# Shaping a minibinder against a bacterial PAS domain

The surface covered by the binder ran across several strands of the target, a bacterial PAS domain S-box protein, and onto neighboring loops and helices. It combined nonpolar patches, an exposed stretch of backbone and several positively charged side chains.

Target sequence: MTAEHPDQELYSLIVEQAPDAVVLADRDGAIRLWNAAAEALFGYSAAEAIGQTLDILVPERFRQAHWAGFDRALASGETKYARQVLPARSANKGGDTIYVAMTLSVLRDEAKQVIGVLAILRDMREQRDRERALGQRVAELERQARTSPSPG

Starting minibinder, 69 residues: MPFSLRLSKEDIREMIELLEAAAEDARGDPEEHREYLEEAADARRKLKEAEEDSSDKYIRVKVFLVIPF

A model of the two together, with the target as the first chain:
Amino acid sequence: MTAEHPDQELYSLIVEQAPDAVVLADRDGAIRLWNAAAEALFGYSAAEAIGQTLDILVPERFRQAHWAGFDRALASGETKYARQVLPARSANKGGDTIYVAMTLSVLRDEAKQVIGVLAILRDMREQRDRERALGQRVAELERQARTSPSPG
Amino acid sequence: MPFSLRLSKEDIREMIELLEAAAEDARGDPEEHREYLEEAADARRKLKEAEEDSSDKYIRVKVFLVIPF
């Protein structure tokens, strides 16, 4: 164990305890890394998720298209939306749609060969609900403005 | 807005197709059905505006992506 990295134990603690979910899928789409925040977000323990494919995170109706996009990212070595935080939909263990802010990166080894895709995710349910409620209120106020003109 | 993305015109066209397919599959859930259609409609409006301006720039749309790749 002559690893060249300064502190592999520290890196493991940082990833495990990071407040955002950290998920790594290998080239086959098999989950290899699943931290404590991912357990809380998706409802699968690490023991349940490791070795499963990304299908467990994707609503069934979108799995085929999701794999097509995943394969394109692996083949190109880049995700389509690199450098943006992606508002996205996913699925939890109960089959419910969840709303997340996601960043993606394609991981490469020293020879620049693609080894997998890293996702970092944050739950956006509260922010999504707040924005929906605000939008509904704005629409209501605009309707009231149109239906309550000054008599002239 | 925390839920907006900068997308090319091609990305928006693909996203609209996915949102409309999602809406069709969500007919049994009126809230999800409506949300997908609202997002698709917003994207269509912004795409039309961008096409009328002869712009190749990125367009901001309010969306939760169905497929993040």

All structures were modeled, so every binding effect was a prediction rather than a measurement. Each candidate was made from, and compared with, the best design so far, called the parent sequence. Residues spelled out in full belong to the binder, and three-letter names denote the target's.

## Around the target's strands and flanking helices

The first candidate changed phenylalanine 3 to alanine and phenylalanine 69 to isoleucine, in loops at opposite ends of the binder. The first ring had covered Pro87, Met124, Gln127, Arg128 and Glu131, and the second His66, Gly69, Phe70, Ala73, Leu104 and Val117. Predicted affinity worsened. Alanine only grazed Pro87 and isoleucine lost Ala73, so reduced burial was a plausible cause.

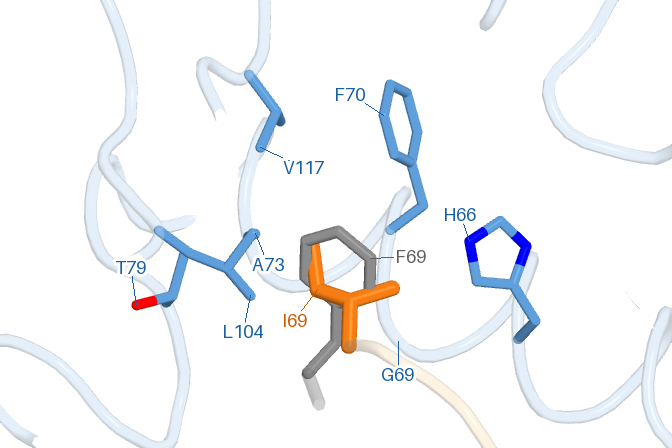
Phenylalanine 69 to isoleucine near His66, Phe70 and Ala73, with the old side chain gray, the new one orange and target residues blue. Only one of the repeated predictions is pictured each time, with dashes for its possible hydrogen bonds; the discussion ignores those that don't recur across predictions.

Next came arginine 6 to lysine and leucine 65 to methionine. The arginine, in the binder's strand, had made a backbone hydrogen bond to Gln84. The leucine, in its C-terminal loop, had rested against Tyr81, Leu86 and Ala88 while pairing backbones with Pro87 and Arg89. For modeled binding, the pair was detrimental. The backbone bonds survived, but methionine lost Leu86 and Ala88, suggesting that an unbranched chain fitted less snugly.

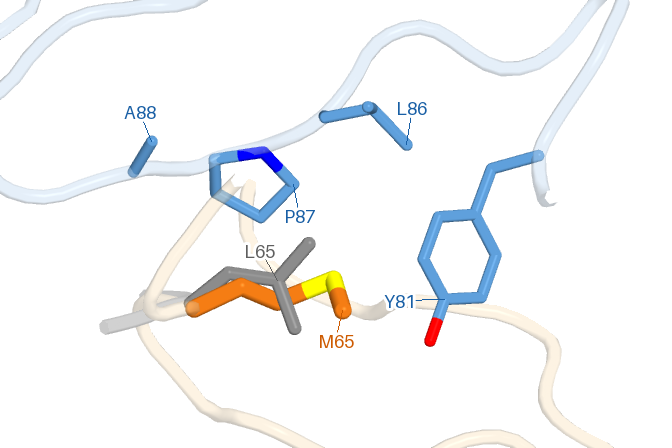
Leucine 65 to methionine, with Tyr81, Leu86, Pro87 and Ala88.

Aspartate 25 to proline, in the binder's first helix, accompanied tyrosine 36 to tryptophan, in its second. The originals had touched Arg61 and Arg89, respectively. This candidate was predicted to bind far more weakly than the parent sequence. Tryptophan added Arg61 and Phe62, while proline scarcely reached Arg61. Lacking an amide hydrogen, proline may have disturbed its helix.

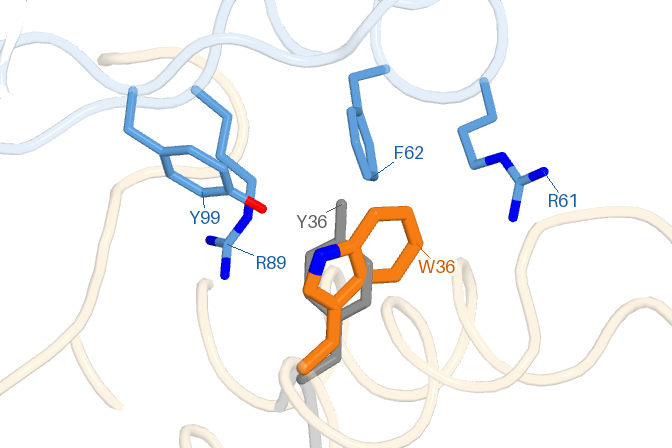
Tyrosine 36 to tryptophan, with Arg61, Phe62 and Arg89.

Aspartate 25 to threonine, again beside Arg61, came with phenylalanine 64 to isoleucine. That loop ring had lain against Pro87, Ala88, Arg89, Tyr99 and Arg128. The replacements seemed to hurt computed binding. Threonine hydrogen-bonded to Arg61, but isoleucine lost Pro87 and Arg128, perhaps being too small to span the patch.

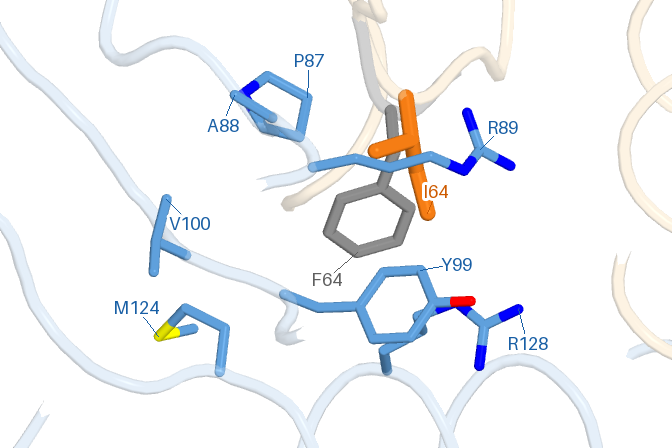
Phenylalanine 64 to isoleucine, with Pro87, Tyr99 and Arg128.

The same ring changed in phenylalanine 64 to tyrosine, alongside leucine 19 to phenylalanine at a helix position that had only brushed Arg89. Expected affinity fell. Position 19 stayed marginal, while tyrosine lost both the packing and the backbone bond with Arg89. Its added hydroxyl may have forced the ring to sit differently.

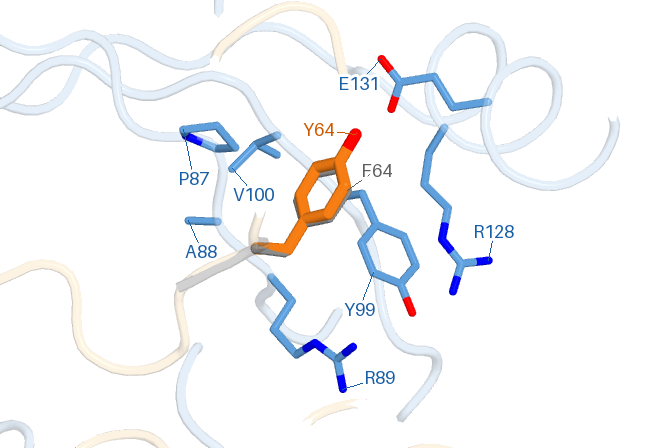
Phenylalanine 64 to tyrosine, with Arg89, Tyr99 and Arg128.

## The target's Lys80 and Tyr81 loop

Aspartate 11 to tryptophan was combined with glutamate 32 to aspartate, one in each binder helix. Aspartate 11 had formed a salt bridge with Lys80 and touched Tyr81, while glutamate 32 had bridged to Arg61 and hydrogen-bonded to Thr97. The combination was highly detrimental to predicted binding. Tryptophan lay against Lys80 and Tyr81 without a charge pair, and the shorter acid kept Arg61 but lost Thr97. Added bulk and lost polar bonds could both have contributed.

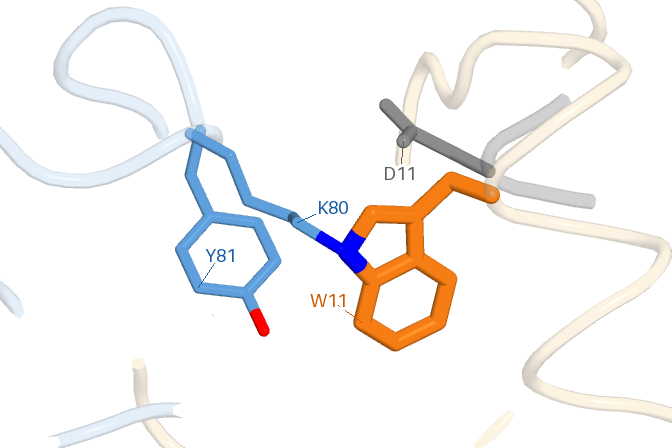
Aspartate 11 to tryptophan, with Lys80 and Tyr81.

Glutamate 14 to arginine altered another helical salt-bridge partner of Lys80, and leucine 65 to tryptophan altered the contact with Tyr81, Leu86 and Ala88. Against the parent sequence, this was modeled as a much weaker binder. Arginine sat near the like-charged Arg72, and tryptophan's packing was limited to Ala88. Repulsion and a poor steric fit were likely causes.

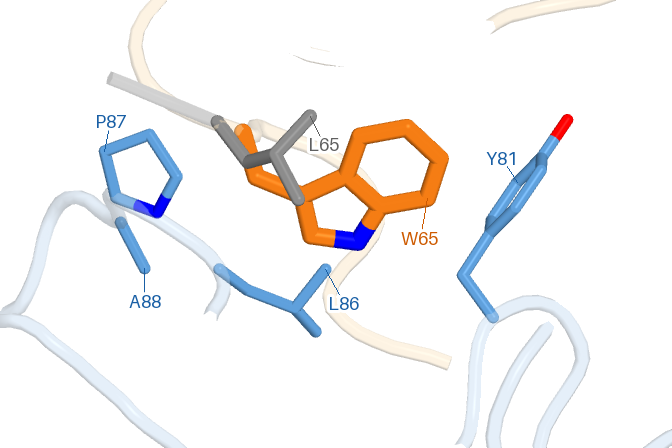
Leucine 65 to tryptophan, with Tyr81, Leu86 and Ala88.

Aspartate 11 to tyrosine revisited the Lys80 and Tyr81 contact, together with valine 66 to tryptophan, where the binder's loop had touched Phe62. The pair appeared to hurt predicted binding badly. The binder shifted, placing tyrosine against Tyr81, Leu86 and Pro87, and tryptophan on the patch that phenylalanine 64 had occupied. The original arrangement probably could not accommodate the extra bulk.

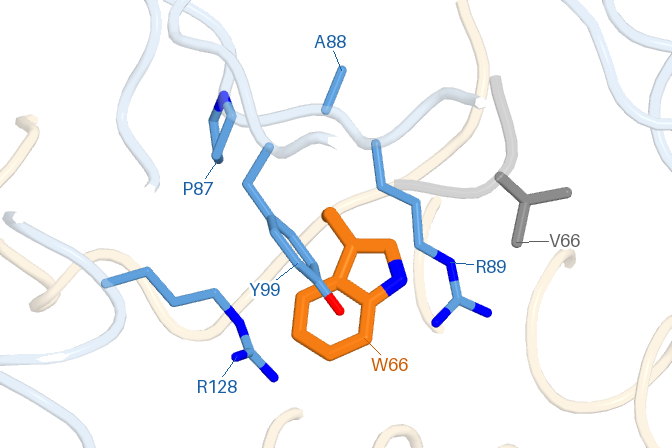
Valine 66 to tryptophan near Pro87, Tyr99 and Arg128, with the old binder laid onto the new pose.

## The target's arginines and adjoining strand surface

Glutamate 35 to lysine was paired with leucine 65 to isoleucine. The second-helix glutamate had bonded to Tyr99 and Arg128, and the leucine had met Tyr81, Leu86 and Ala88. Computed affinity declined. Isoleucine preserved leucine's contacts, whereas lysine found no stable partner, making charge reversal beside an arginine the likelier cause.

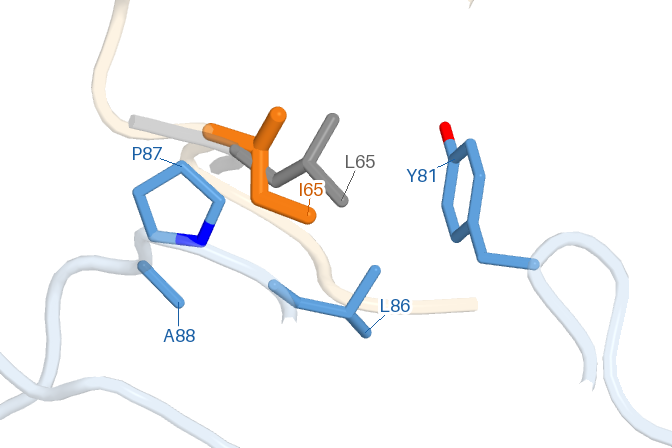
Leucine 65 to isoleucine, with Tyr81, Leu86 and Ala88.

Serine 4 to isoleucine changed a strand residue that had skimmed Pro87, and proline 68 to tyrosine changed a loop residue seated on Met102 and Leu104. The modeled effect on binding was unfavorable. Isoleucine made no lasting contact and tyrosine only glancing ones, suggesting that compact proline suited this nonpolar spot better.

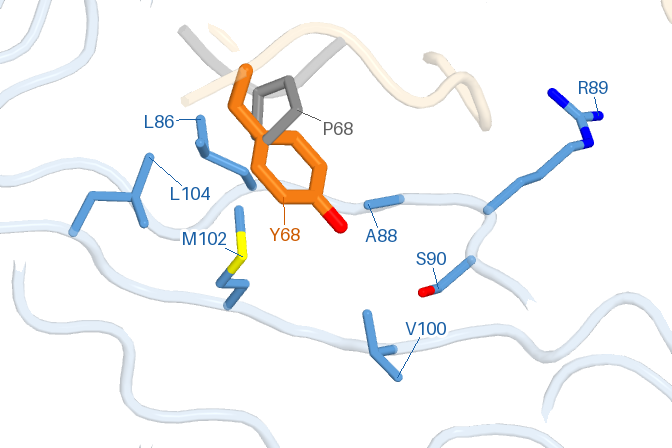
Proline 68 to tyrosine, with Arg89, Met102 and Leu104.

Glutamate 31 to aspartate and glutamate 35 to aspartate shortened two second-helix acids. The former had paired with Arg132, the latter with Tyr99 and Arg128. This candidate was predicted to bind about as well as the parent sequence, which was retained. Aspartate 31 disengaged, but aspartate 35 bridged both arginines, possibly compensating.

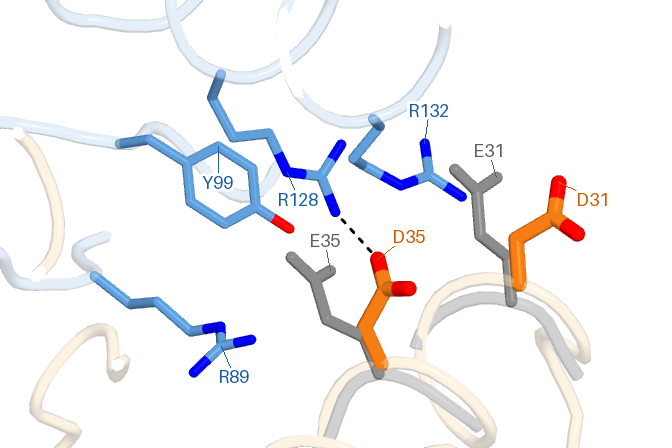
Glutamates 31 and 35 to aspartate, with Tyr99, Arg128 and Arg132.

## Where the binder's two ends met the target

Phenylalanine 3 to methionine and leucine 65 to glutamine changed the ring spanning Pro87 and the Arg128 helix, and the side chain on Tyr81, Leu86 and Ala88. Together they seemed to harm modeled binding. Methionine touched Val85, Pro87 and Met124. Glutamine hydrogen-bonded to Tyr81 but lost Leu86 and Ala88, and one polar bond may not have repaid that nonpolar contact.

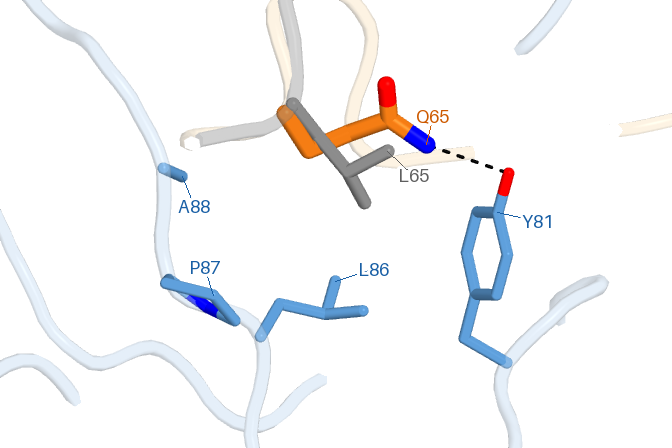
Leucine 65 to glutamine, with Tyr81, Leu86 and Ala88.

Leucine 65 to glutamate, at that same site, came with phenylalanine 69 to methionine, whose ring had nestled between the Phe70 helix and Leu104 and Val117. Predicted affinity dropped sharply. Glutamate bonded to Tyr81 but lost leucine's packing, and methionine left the ring's site for Tyr81. Two hydrophobic anchors had probably been weakened at once.

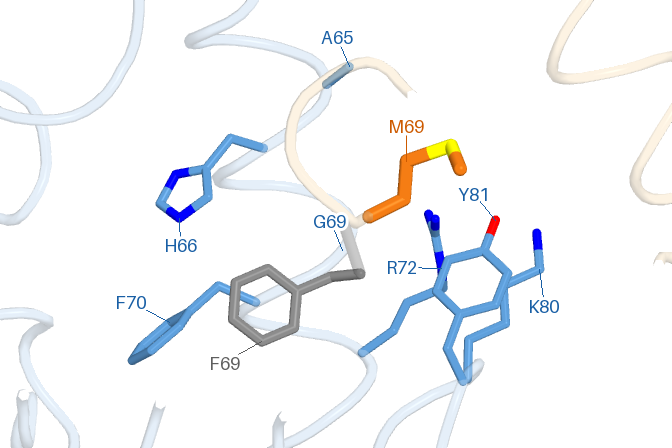
Phenylalanine 69 to methionine, with His66, Phe70 and Tyr81.

Leucine 7 to methionine changed a strand contact with Tyr81, while phenylalanine 64 to tryptophan changed the ring on Pro87, Ala88, Arg89, Tyr99 and Arg128. For computed binding this was beneficial, and both replacements entered the parent sequence. Methionine still touched Tyr81. Tryptophan kept all the old contacts, including the Arg89 backbone bond, and added Met124, while phenylalanine 69 gained a backbone bond to Lys80. The broader ring plausibly filled its patch better, although it was never tested alone.

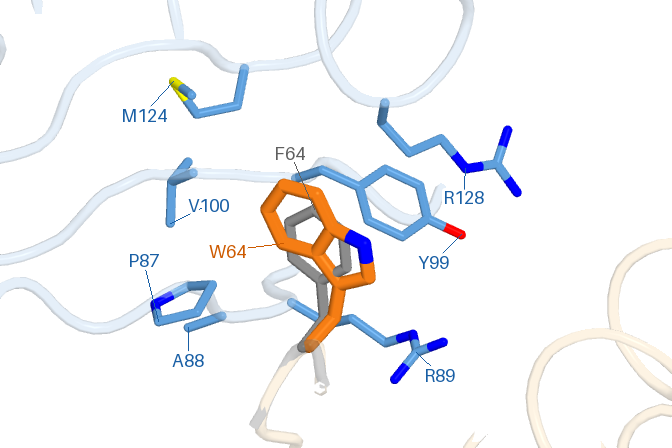
Phenylalanine 64 to tryptophan, with Arg89, Tyr99, Met124 and Arg128.

Phenylalanine 3 to proline and aspartate 11 to asparagine followed. In the updated parent sequence, the ring had touched Pro87, Met124, Gln127 and Glu131, and the aspartate had lain against Lys80 and Tyr81 without a salt bridge. The candidate was predicted to be the stronger binder and became the parent sequence. Proline kept only Pro87, and asparagine kept both neighbors. These contacts did not explain the gain, though proline may have stiffened the loop.

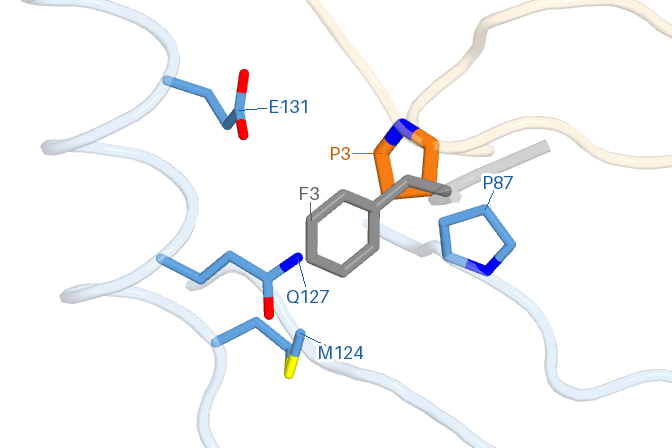
Phenylalanine 3 to proline, with Pro87, Met124, Gln127 and Glu131.

Tryptophan 64 to methionine, on the Tyr99 patch, was joined by isoleucine 67 to alanine, which changed a loop contact with Phe62, Ala65 and His66. The pair seemed to damage modeled binding severely. Methionine lost Met124 and Arg128, and alanine kept only Ala65, so both likely buried less surface.

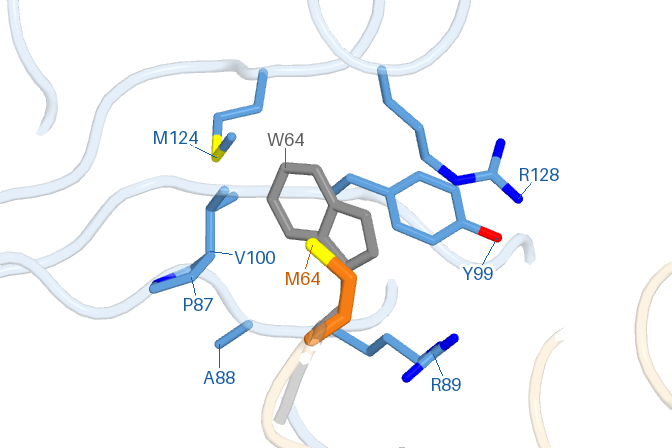
Tryptophan 64 to methionine, with Tyr99, Met124 and Arg128.

## Along the binder's strand and helices

Methionine 7 to isoleucine, beside Tyr81, came with glutamate 24 to lysine, at a first-helix position that had hardly reached Arg61. Predicted affinity was roughly maintained, and the parent sequence stood. Isoleucine still met Tyr81 and lysine had no steady partner, suggesting tolerance at both positions.

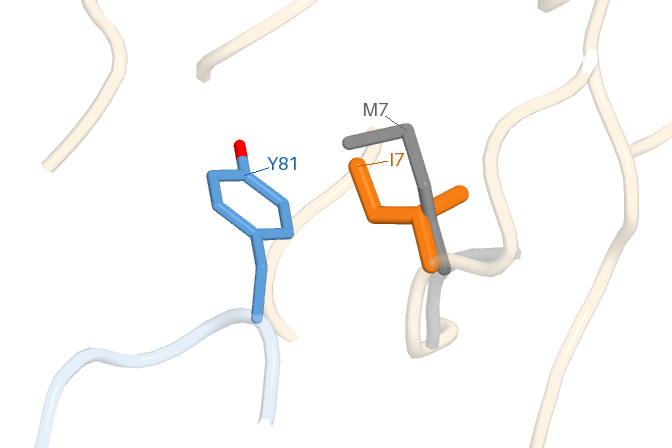
Methionine 7 to isoleucine, with Tyr81.

Lysine 9 to leucine changed a helix residue with no regular target contact, and glutamate 31 to aspartate shortened a salt-bridge partner of Arg132. For computed binding the pair was about neutral, and neither was kept. Leucine stayed unengaged and aspartate only grazed Arg132, so that bridge appeared dispensable.

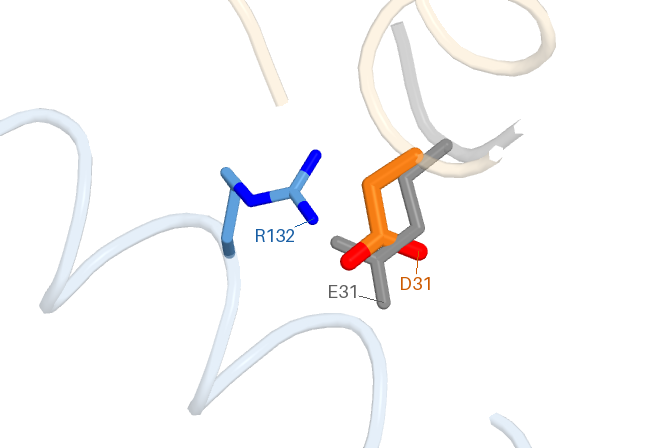
Glutamate 31 to aspartate, with Arg132.

Glutamate 24 to tyrosine, on the fringe of Arg61, accompanied glutamate 39 to lysine, where the second helix had formed a salt bridge with Arg89. The candidate was expected to bind far more weakly than the parent sequence. Neither new side chain held a contact, and tryptophan 64 lost its backbone bond to Arg89. Since position 24 had seemed tolerant, charge reversal at 39 was the likelier cause.

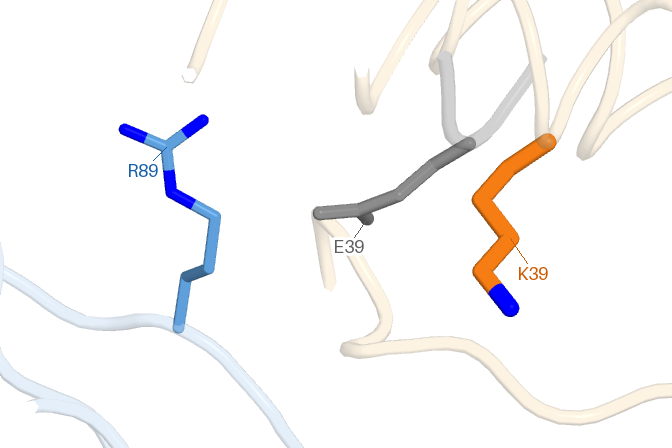
Glutamate 39 to lysine, with Arg89.

## The interface as a whole

The best design carried phenylalanine 3 to proline, leucine 7 to methionine, aspartate 11 to asparagine and phenylalanine 64 to tryptophan. Its predicted binding was far better than that of the start, and its interface was modeled with confidence.

Final sequence: MPPSLRMSKENIREMIELLEAAAEDARGDPEEHREYLEEAADARRKLKEAEEDSSDKYIRVKVWLVIPF

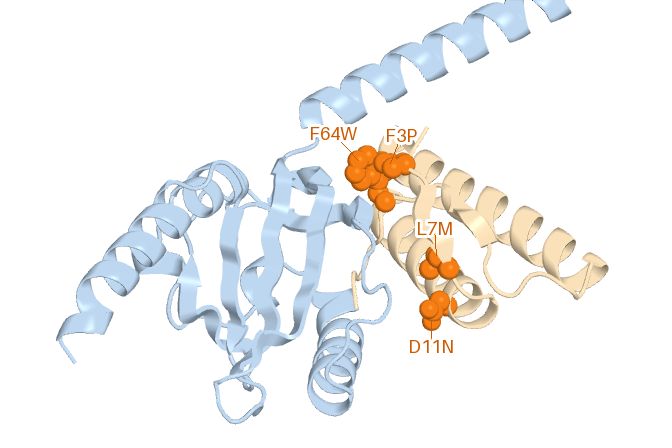
The final complex, with the target pale blue, the binder pale orange and side chains that differ from the start as orange spheres.

Because replacements came in pairs, preferences at single positions remained inferences. The predictions favored a hydrophobic C-terminal loop that paired its backbone with Pro87 and Arg89. Within it they favored broad tryptophan at 64, branched leucine at 65, compact valine at 66, isoleucine at 67, proline at 68 and phenylalanine at 69.

Around that loop, they favored acids at binder positions 35 and 39 facing Arg128 and Arg89, an aliphatic side chain at 7 against Tyr81, and proline 3 together with asparagine 11. Binder positions 9, 24 and 31 appeared more forgiving. The predictions argued against positive charges facing the target's basic residues, proline at helical position 25, bulky aromatics at 11, 65, 66 or 68, polar side chains at 65, and smaller ones at 64, 67 or 69.